The target is a Nudix hydrolase domain-containing protein from the Patescibacteria group.

Target sequence: MEEKINNRPAIGVATVVVKNKKILIGRDTRKGKDVYGVPGGHWENGESLKECAVREVKEESGIKCDNIKLISVYDFYREDKQKNYVTIGMKADYQSGELKNLKEEGRLEWDWYSVDEALKLNLFPADKILIKRYSSGVIFE

Starting minibinder: SDKLQRRVFRIYRKSGNDPKAQKAVIDYVLYKYFKEEGDKKLAKKYKKLVEELLKELEESSDDDDDDDDDDYEDDDDDFFFN

Predicted complex (target, then binder):
């Protein structure tokens, strides 16, 4: 029954946080090799999209950001989940705070990378798209 | 507001493979973004586009009011970091 395919939209925010022309990138080693990406997560009830960006950046990396601007809205199909995802890509400025450093092996580690360095990493595919759009100066209008 | 979101998500749940339903979600997100920005012109544009898409989708589907589908799972792998 086709209408029982539950493709509830997964709507989320991914944020390029900028400090001194570098961008915030996390490293996740939990799956046997490093995968890198930007902070992000699902858009929750009761918050705006900008509030979601600020919340996810703070929860994951420990820092505060501001001056949130839309870069792009993009969707992609995850074949392994048989589900479409809508990602709102944002740019933000670093405001304050210190990065959370993980004490245990396999936890997420955050650091600042130039765009050129970031694009050489094994990036999560959706985040690579966002970083390229950021680097080209494309701002959604 | 909340009523528009419920209409969009209900149609998407029923017709998620339909490009019109996918676009309705995207346009709804843009409506919410520009409403928060205070951009009345763009917010109105995207709200209108959502409403037009919903009318088309609702005319082509039965009005079988669906129960909320509780099969939704949290998916830690949806984004790089949750």

All structures and binding outcomes here are computed predictions, not measurements.

The first step is Ile26→His, in the binder's second helix, where isoleucine rests against the target's Val73, Asp75 and Val86. With this change, affinity is predicted to increase. Histidine keeps those neighbours, reaches the target's Tyr74 and forms a hydrogen bond with Asp75. It probably helps by giving that acidic side chain a polar partner, which isoleucine cannot be. His26 is carried forward in the running best.

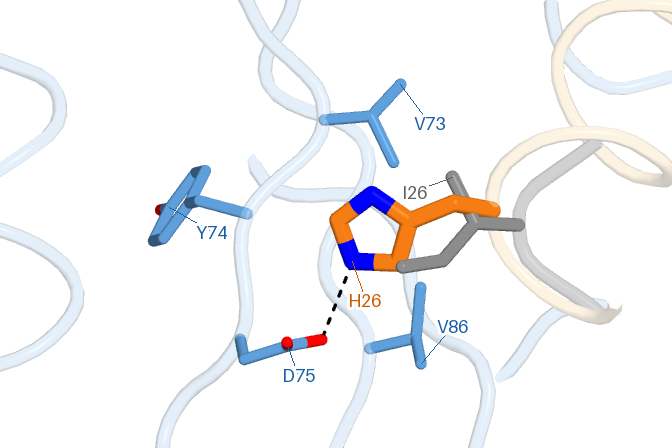
Ile26→His, with the old side chain in gray, the new one in orange, and the target's Val73, Tyr74, Asp75 and Val86 in blue. Dashes in these pictures mark polar contacts in a single prediction; only those that persist from model to model count as bonds in the text.

Next comes Glu36→Met + Phe81→Ala. Glu36, in the second helix, hydrogen-bonds to the target's Ser48 and lies against Lys50, while Phe81, in the binder's tail, nestles among target residues including Val35, Tyr36, Trp110 and Phe124. Once both changes are in the sequence, predicted affinity is far lower. The binder can no longer be placed reliably. Losing either the hydrogen bond or the large aromatic ring could be responsible, and the pair is dropped.

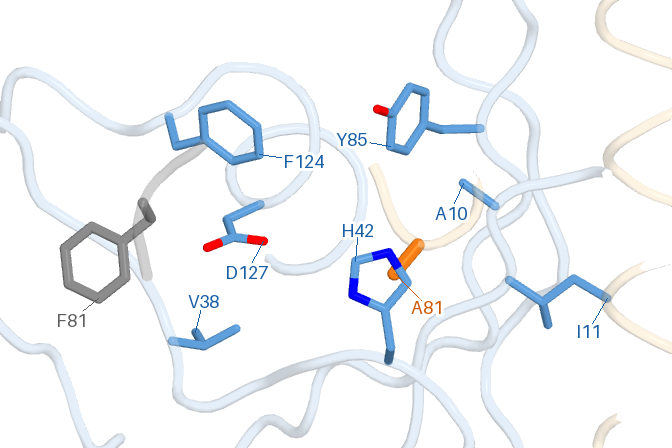
Phe81→Ala, with the variant laid onto the earlier pose, near target residues including Val38, His42 and Phe124.

Gln22→Arg + Asn82→Gln alters two loosely engaged residues. Gln22, in the second helix, brushes the target's Asp75 and Asn84, and the binder's terminal Asn82 grazes a target patch that includes Glu60 and Leu108. Adding this pair is expected to make binding tighter. Arg22 forms a salt bridge with Asp75 and leans on Asn84, while Gln82 hydrogen-bonds to Glu60 and meets Leu108. The binder also shifts, bringing its Tyr28 against the target's Trp43. Longer side chains seem to turn near misses into useful contacts, though their separate contributions are unknown. Both changes stay.

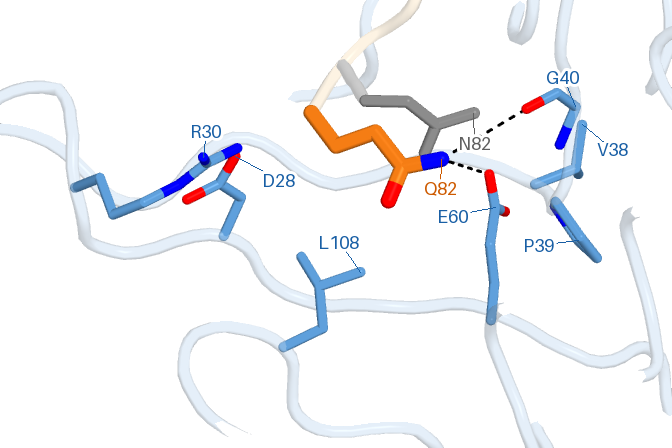
Asn82→Gln among target residues including Arg30, Gly40, Glu60 and Leu108.

The following step is Phe9→Leu + Arg22→Met. Phe9, in the binder's first helix, touches the target's Arg8 and Ile11, and Arg22 holds the new salt bridge. With these changes in place, the modelled binder falls far short of the running best, and no dependable binding pose emerges. Methionine is long but uncharged, and leucine offers less surface than phenylalanine, so either could contribute. Neither is kept.

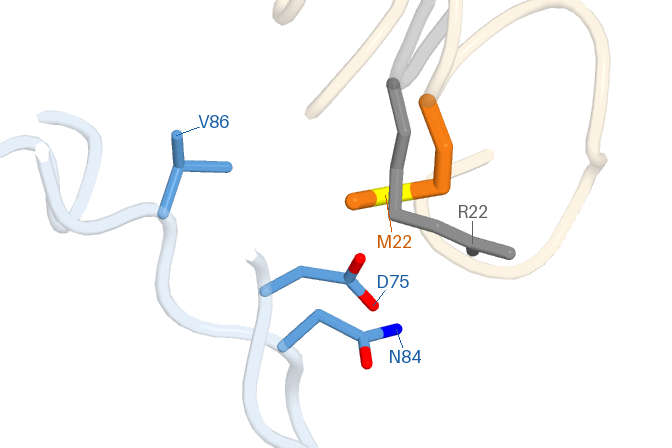
Arg22→Met beside the target's Asp75, Asn84 and Val86.

Arg22→Ala changes only the residue that pairs with the target's Asp75 and rests on Asn84. The computed verdict is a steep drop in affinity. Again the prediction cannot settle on a pose. Alanine suits helices well, so the likely cause is the loss of arginine's charge and reach. Arg22 remains.

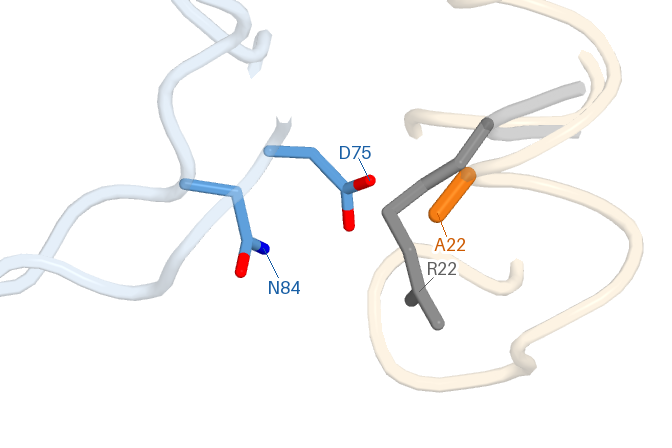
Arg22→Ala with the target's Asp75 and Asn84.

In Arg13→Leu + Tyr33→Val, the first helix's Arg13 only skims the target's Met1 and Lys4. Tyr33, in the second helix, lies against the target's Lys50, Leu70 and Met90 and hydrogen-bonds to the Leu70 backbone. With this pair, affinity is predicted to decrease sharply, and there is no trustworthy pose to inspect. Valine is the stronger suspect, being short, less comfortable in a helix and unable to make that hydrogen bond, but it is not tested alone. Both changes are discarded.

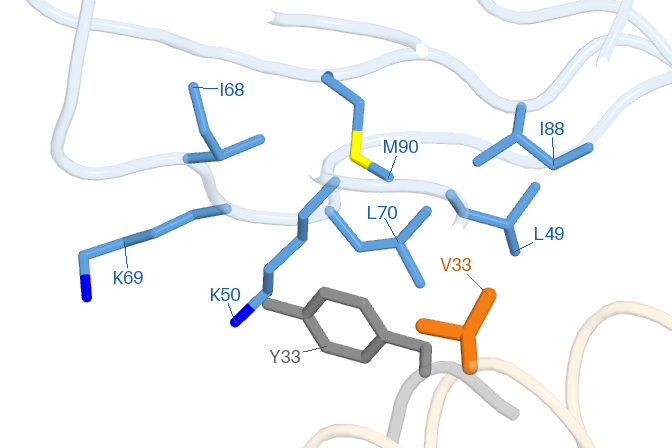
Tyr33→Val amid target residues including Leu49, Lys50, Leu70 and Met90.

Arg13→Glu + Asp77→Ile reverses the charge of the same lightly engaged arginine and replaces a tail aspartate that just reaches the target's Lys31. Once these are in the sequence, affinity is expected to be lower. Glu13 only grazes the target's Asn7, and Ile77 finds no lasting partner. Elsewhere, the binder's Tyr12 and Glu36 lose their hydrogen bonds to the target's Asn84 and Ser48. The local contacts explain little, so the cost may be indirect. The running best stands.

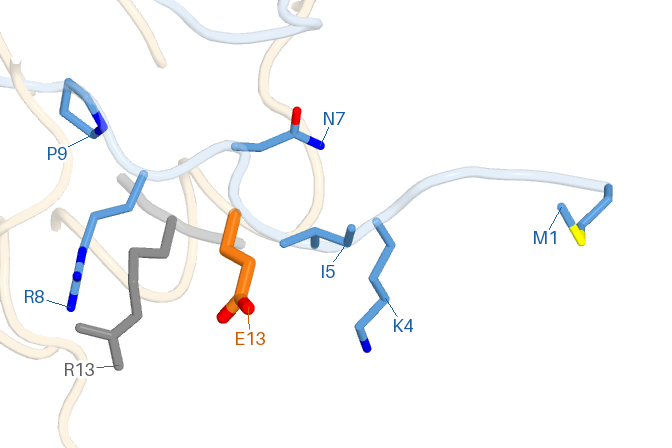
Arg13→Glu near target residues including Met1, Lys4, Asn7 and Arg8.

Lys14→Glu + Glu36→Tyr combines a first-helix position that has no stable target contact with the glutamate that meets the target's Ser48 and Lys50. Adding the pair is predicted to make binding much weaker. Glu14 stays unengaged, while Tyr36 lies against the target's Trp43, Glu47 and Ser48 without the old hydrogen bond. The binder shifts, and its Val25 and Tyr28 lose touch with the target's Ile11 and Trp43. A bulky ring may fit this polar spot poorly, though the charge reversal could also matter. Neither change is retained.

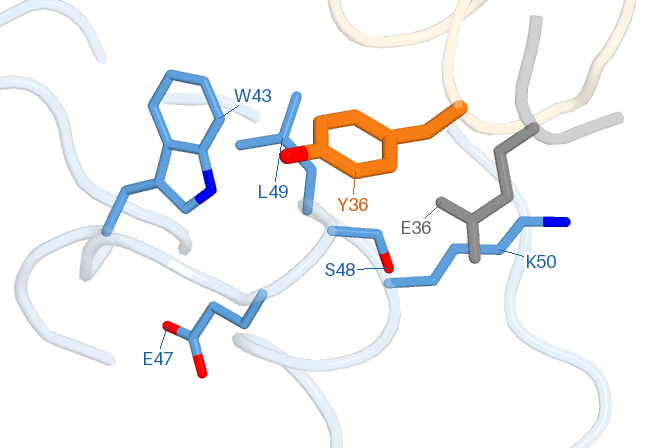
Glu36→Tyr beside the target's Trp43, Glu47, Ser48, Leu49 and Lys50.

Arg22→Pro returns to the binder's link with the target's Asp75 and Asn84. With proline in place, the binder is predicted to trail the running best by a wide margin. Pro22 hardly reaches Asp75, and the pose moves. Proline cannot form the salt bridge and may also distort the helix, so the likely damage echoes the alanine result. Arginine stays.

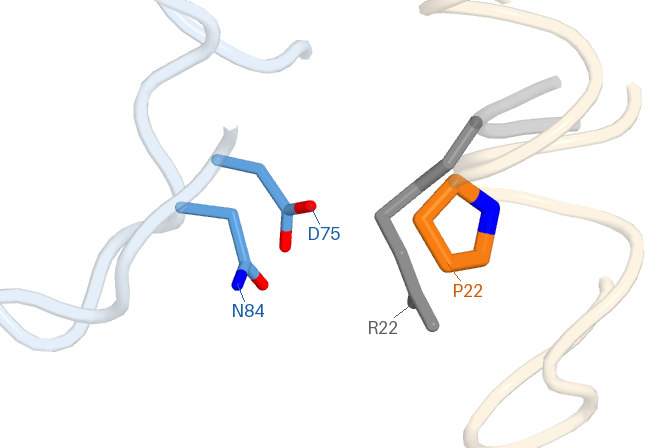
Arg22→Pro next to the target's Asp75 and Asn84.

The next step is Tyr12→Phe + Val29→Ala. Tyr12, in the first helix, sits on the target's Pro9 and hydrogen-bonds to the Asn84 backbone, while Val29, in the second, touches the target's Val73 and Ile88. The comparison registers a rise in computed affinity. Phe12 gives up the hydrogen bond but settles against the target's Pro9, Ala10, Ile11 and Val86, and Ala29 still meets Ile88. Shedding the hydroxyl may let the ring fit this nonpolar patch better, and the smaller alanine may ease the approach. Their effects cannot be separated, and both join the running best.

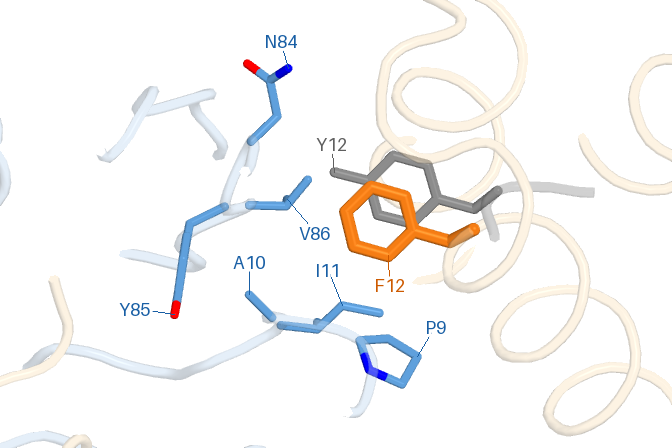
Tyr12→Phe among target residues including Pro9, Ala10, Ile11, Asn84 and Val86.

Phe80→Gln replaces a tail ring that lies against the target's Asp28, Tyr36 and Gly37. With this change, affinity is expected to decrease. Gln80 instead meets the target's Phe76 and makes a backbone hydrogen bond to its Arg78. As the pose shifts, the binder's Asn17 loses a hydrogen bond to the target's Asn84. The new contacts apparently do not make up for the ring's packing, and Phe80 is retained.

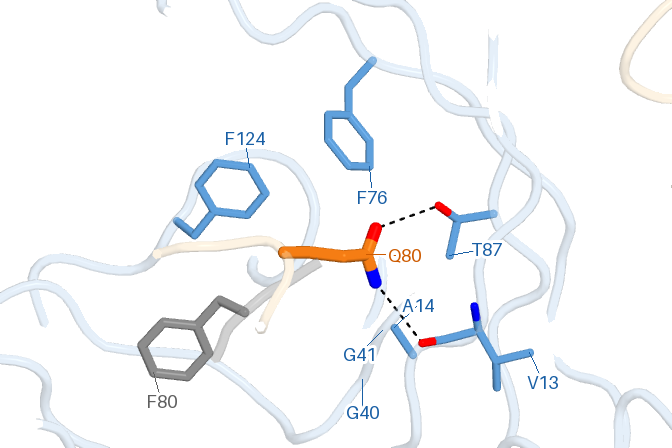
Phe80→Gln with target residues including Gly40, Phe76, Thr87 and Phe124.

Lys32→Arg is a conservative swap in the second helix, where lysine rests on the target's Trp43. Once arginine is in the sequence, predicted affinity is higher. It keeps the tryptophan contact and adds a hydrogen bond to the backbone of the target's Glu47, while the binder's Gln5 gains one to the target's Asn45. Arginine's flat guanidinium group is probably well suited to lying by a ring while donating a hydrogen bond. Arg32 is carried forward.

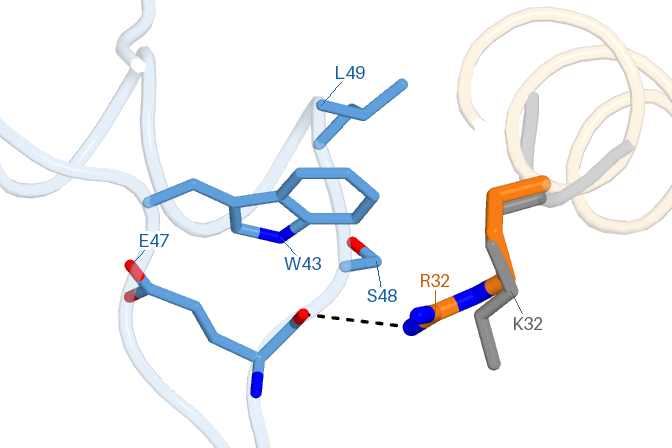
Lys32→Arg beside the target's Trp43, Glu47, Ser48 and Leu49.

Arg22→His again replaces the residue that touches the target's Asn84 and forms a salt bridge with Asp75. Adding histidine here is expected to make binding far weaker. His22 does hydrogen-bond to Asp75, but the binder's His26 loses its own bond to that residue. A shorter, mostly neutral side chain seems unable to stand in for arginine, and the histidines may compete for the same partner. The change is set aside.

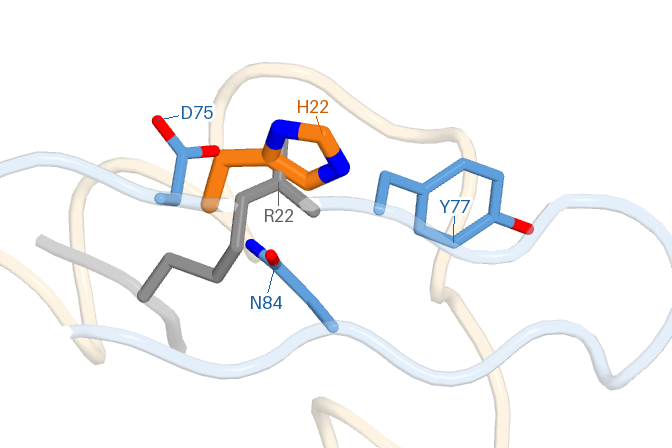
Arg22→His with the target's Asp75, Tyr77 and Asn84.

Arg13→Tyr changes a residue that, in the running best, now rests on the target's Pro9. With tyrosine in place, the modelled binder roughly matches the running best. Tyr13 touches the target's Arg8 and Pro9, but the binder's Phe9 loses contact with that proline. The gains and losses may simply cancel, and Arg13 stays.

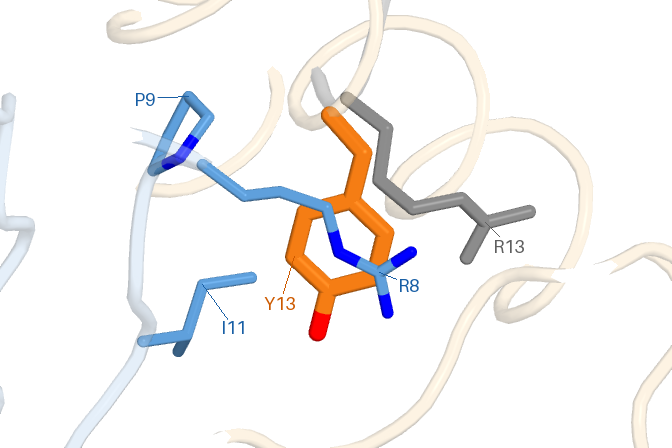
Arg13→Tyr near the target's Arg8, Pro9 and Ile11.

Phe80→Gln comes up again, now in the design carrying Arg32, where the ring only brushes the target's Gly40 and Phe124. This time the computed affinity reads about level. Gln80 lies against Phe124, with no contacts gained or lost elsewhere. The ring presumably has less to lose in this pose, a reminder that a substitution's effect depends on the design around it. The change is not adopted.

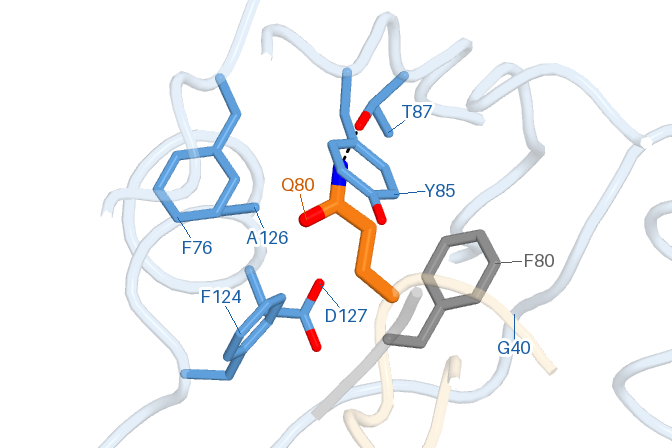
Phe80→Gln among target residues including Gly40, Phe76, Tyr85 and Phe124.

In Phe34→Trp + Asp75→Tyr, the second helix's Phe34 touches the target's Phe140, while the binder's own Asp75, in the tail, has no consistent target contact. With both changes, affinity is predicted to decrease greatly. Trp34 still meets Phe140 and Tyr75 remains unengaged, so the local contacts do not explain the drop. Farther away, the binder's Gln5, Phe9 and Arg22 lose contacts with the target's Asn45, Pro9 and Asn84, respectively. The pair is dropped.

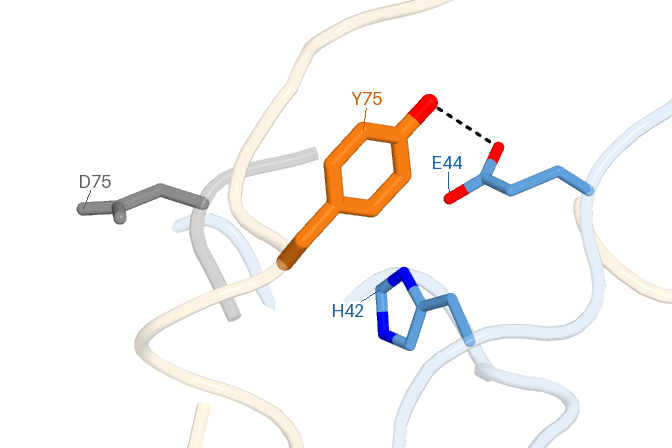
The binder's Asp75→Tyr, with the old binder laid onto the new pose, near the target's His42 and Glu44.

The best design overall carries Tyr12→Phe + Gln22→Arg + Ile26→His + Val29→Ala + Lys32→Arg + Asn82→Gln. It is predicted to bind far better than the starting design, with a confidently modelled interface.

Final sequence: SDKLQRRVFRIFRKSGNDPKARKAVHDYALYRYFKEEGDKKLAKKYKKLVEELLKELEESSDDDDDDDDDDYEDDDDDFFFQ

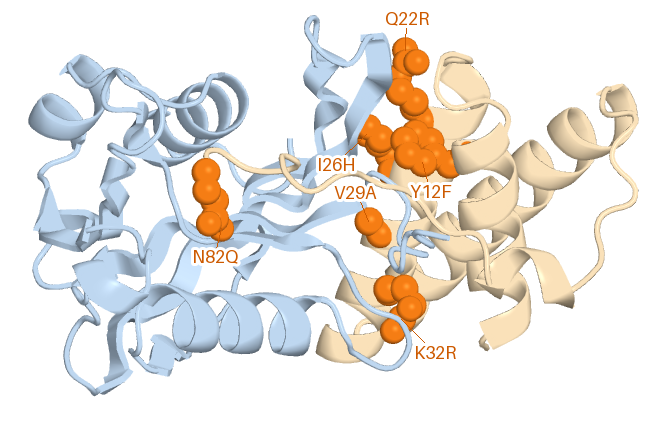
The whole final complex, with the target in pale blue, the binder in pale orange and the side chains that differ from the start as orange spheres.

For this target, the predictions most clearly favor a binder that gives its Asp75 polar partners: arginine at binder position 22 for a salt bridge, and histidine at 26 for a hydrogen bond. Nearby, they favor nonpolar side chains over the target's Pro9, Ile11, Val86 and Ile88, supplied by the binder's Phe9, Phe12, Val25 and small Ala29, although Phe12 and Ala29 are supported only as a pair.

Farther along the second helix, the predictions prefer arginine to lysine at 32, beside the target's Trp43 and Glu47. The favored design also keeps Tyr33 against the target's Leu70 and Met90, Leu30 and Phe34 against its Phe140, and the acidic Glu36 and Glu37 by its Ser48, Lys50 and Lys69. In the binder's tail, Phe79 and Phe81 provide aromatic packing. Position 80 matters in some poses more than others, and position 13 accepts tyrosine without a predicted gain.

The predictions argue most strongly against replacing the binder's Arg22 with alanine, proline or histidine. Less directly, because the changes come in pairs, they also discourage shrinking Phe9, Tyr33 or Phe81, trading Glu36 for methionine or tyrosine, and adding bulk at binder positions 34 and 75 together.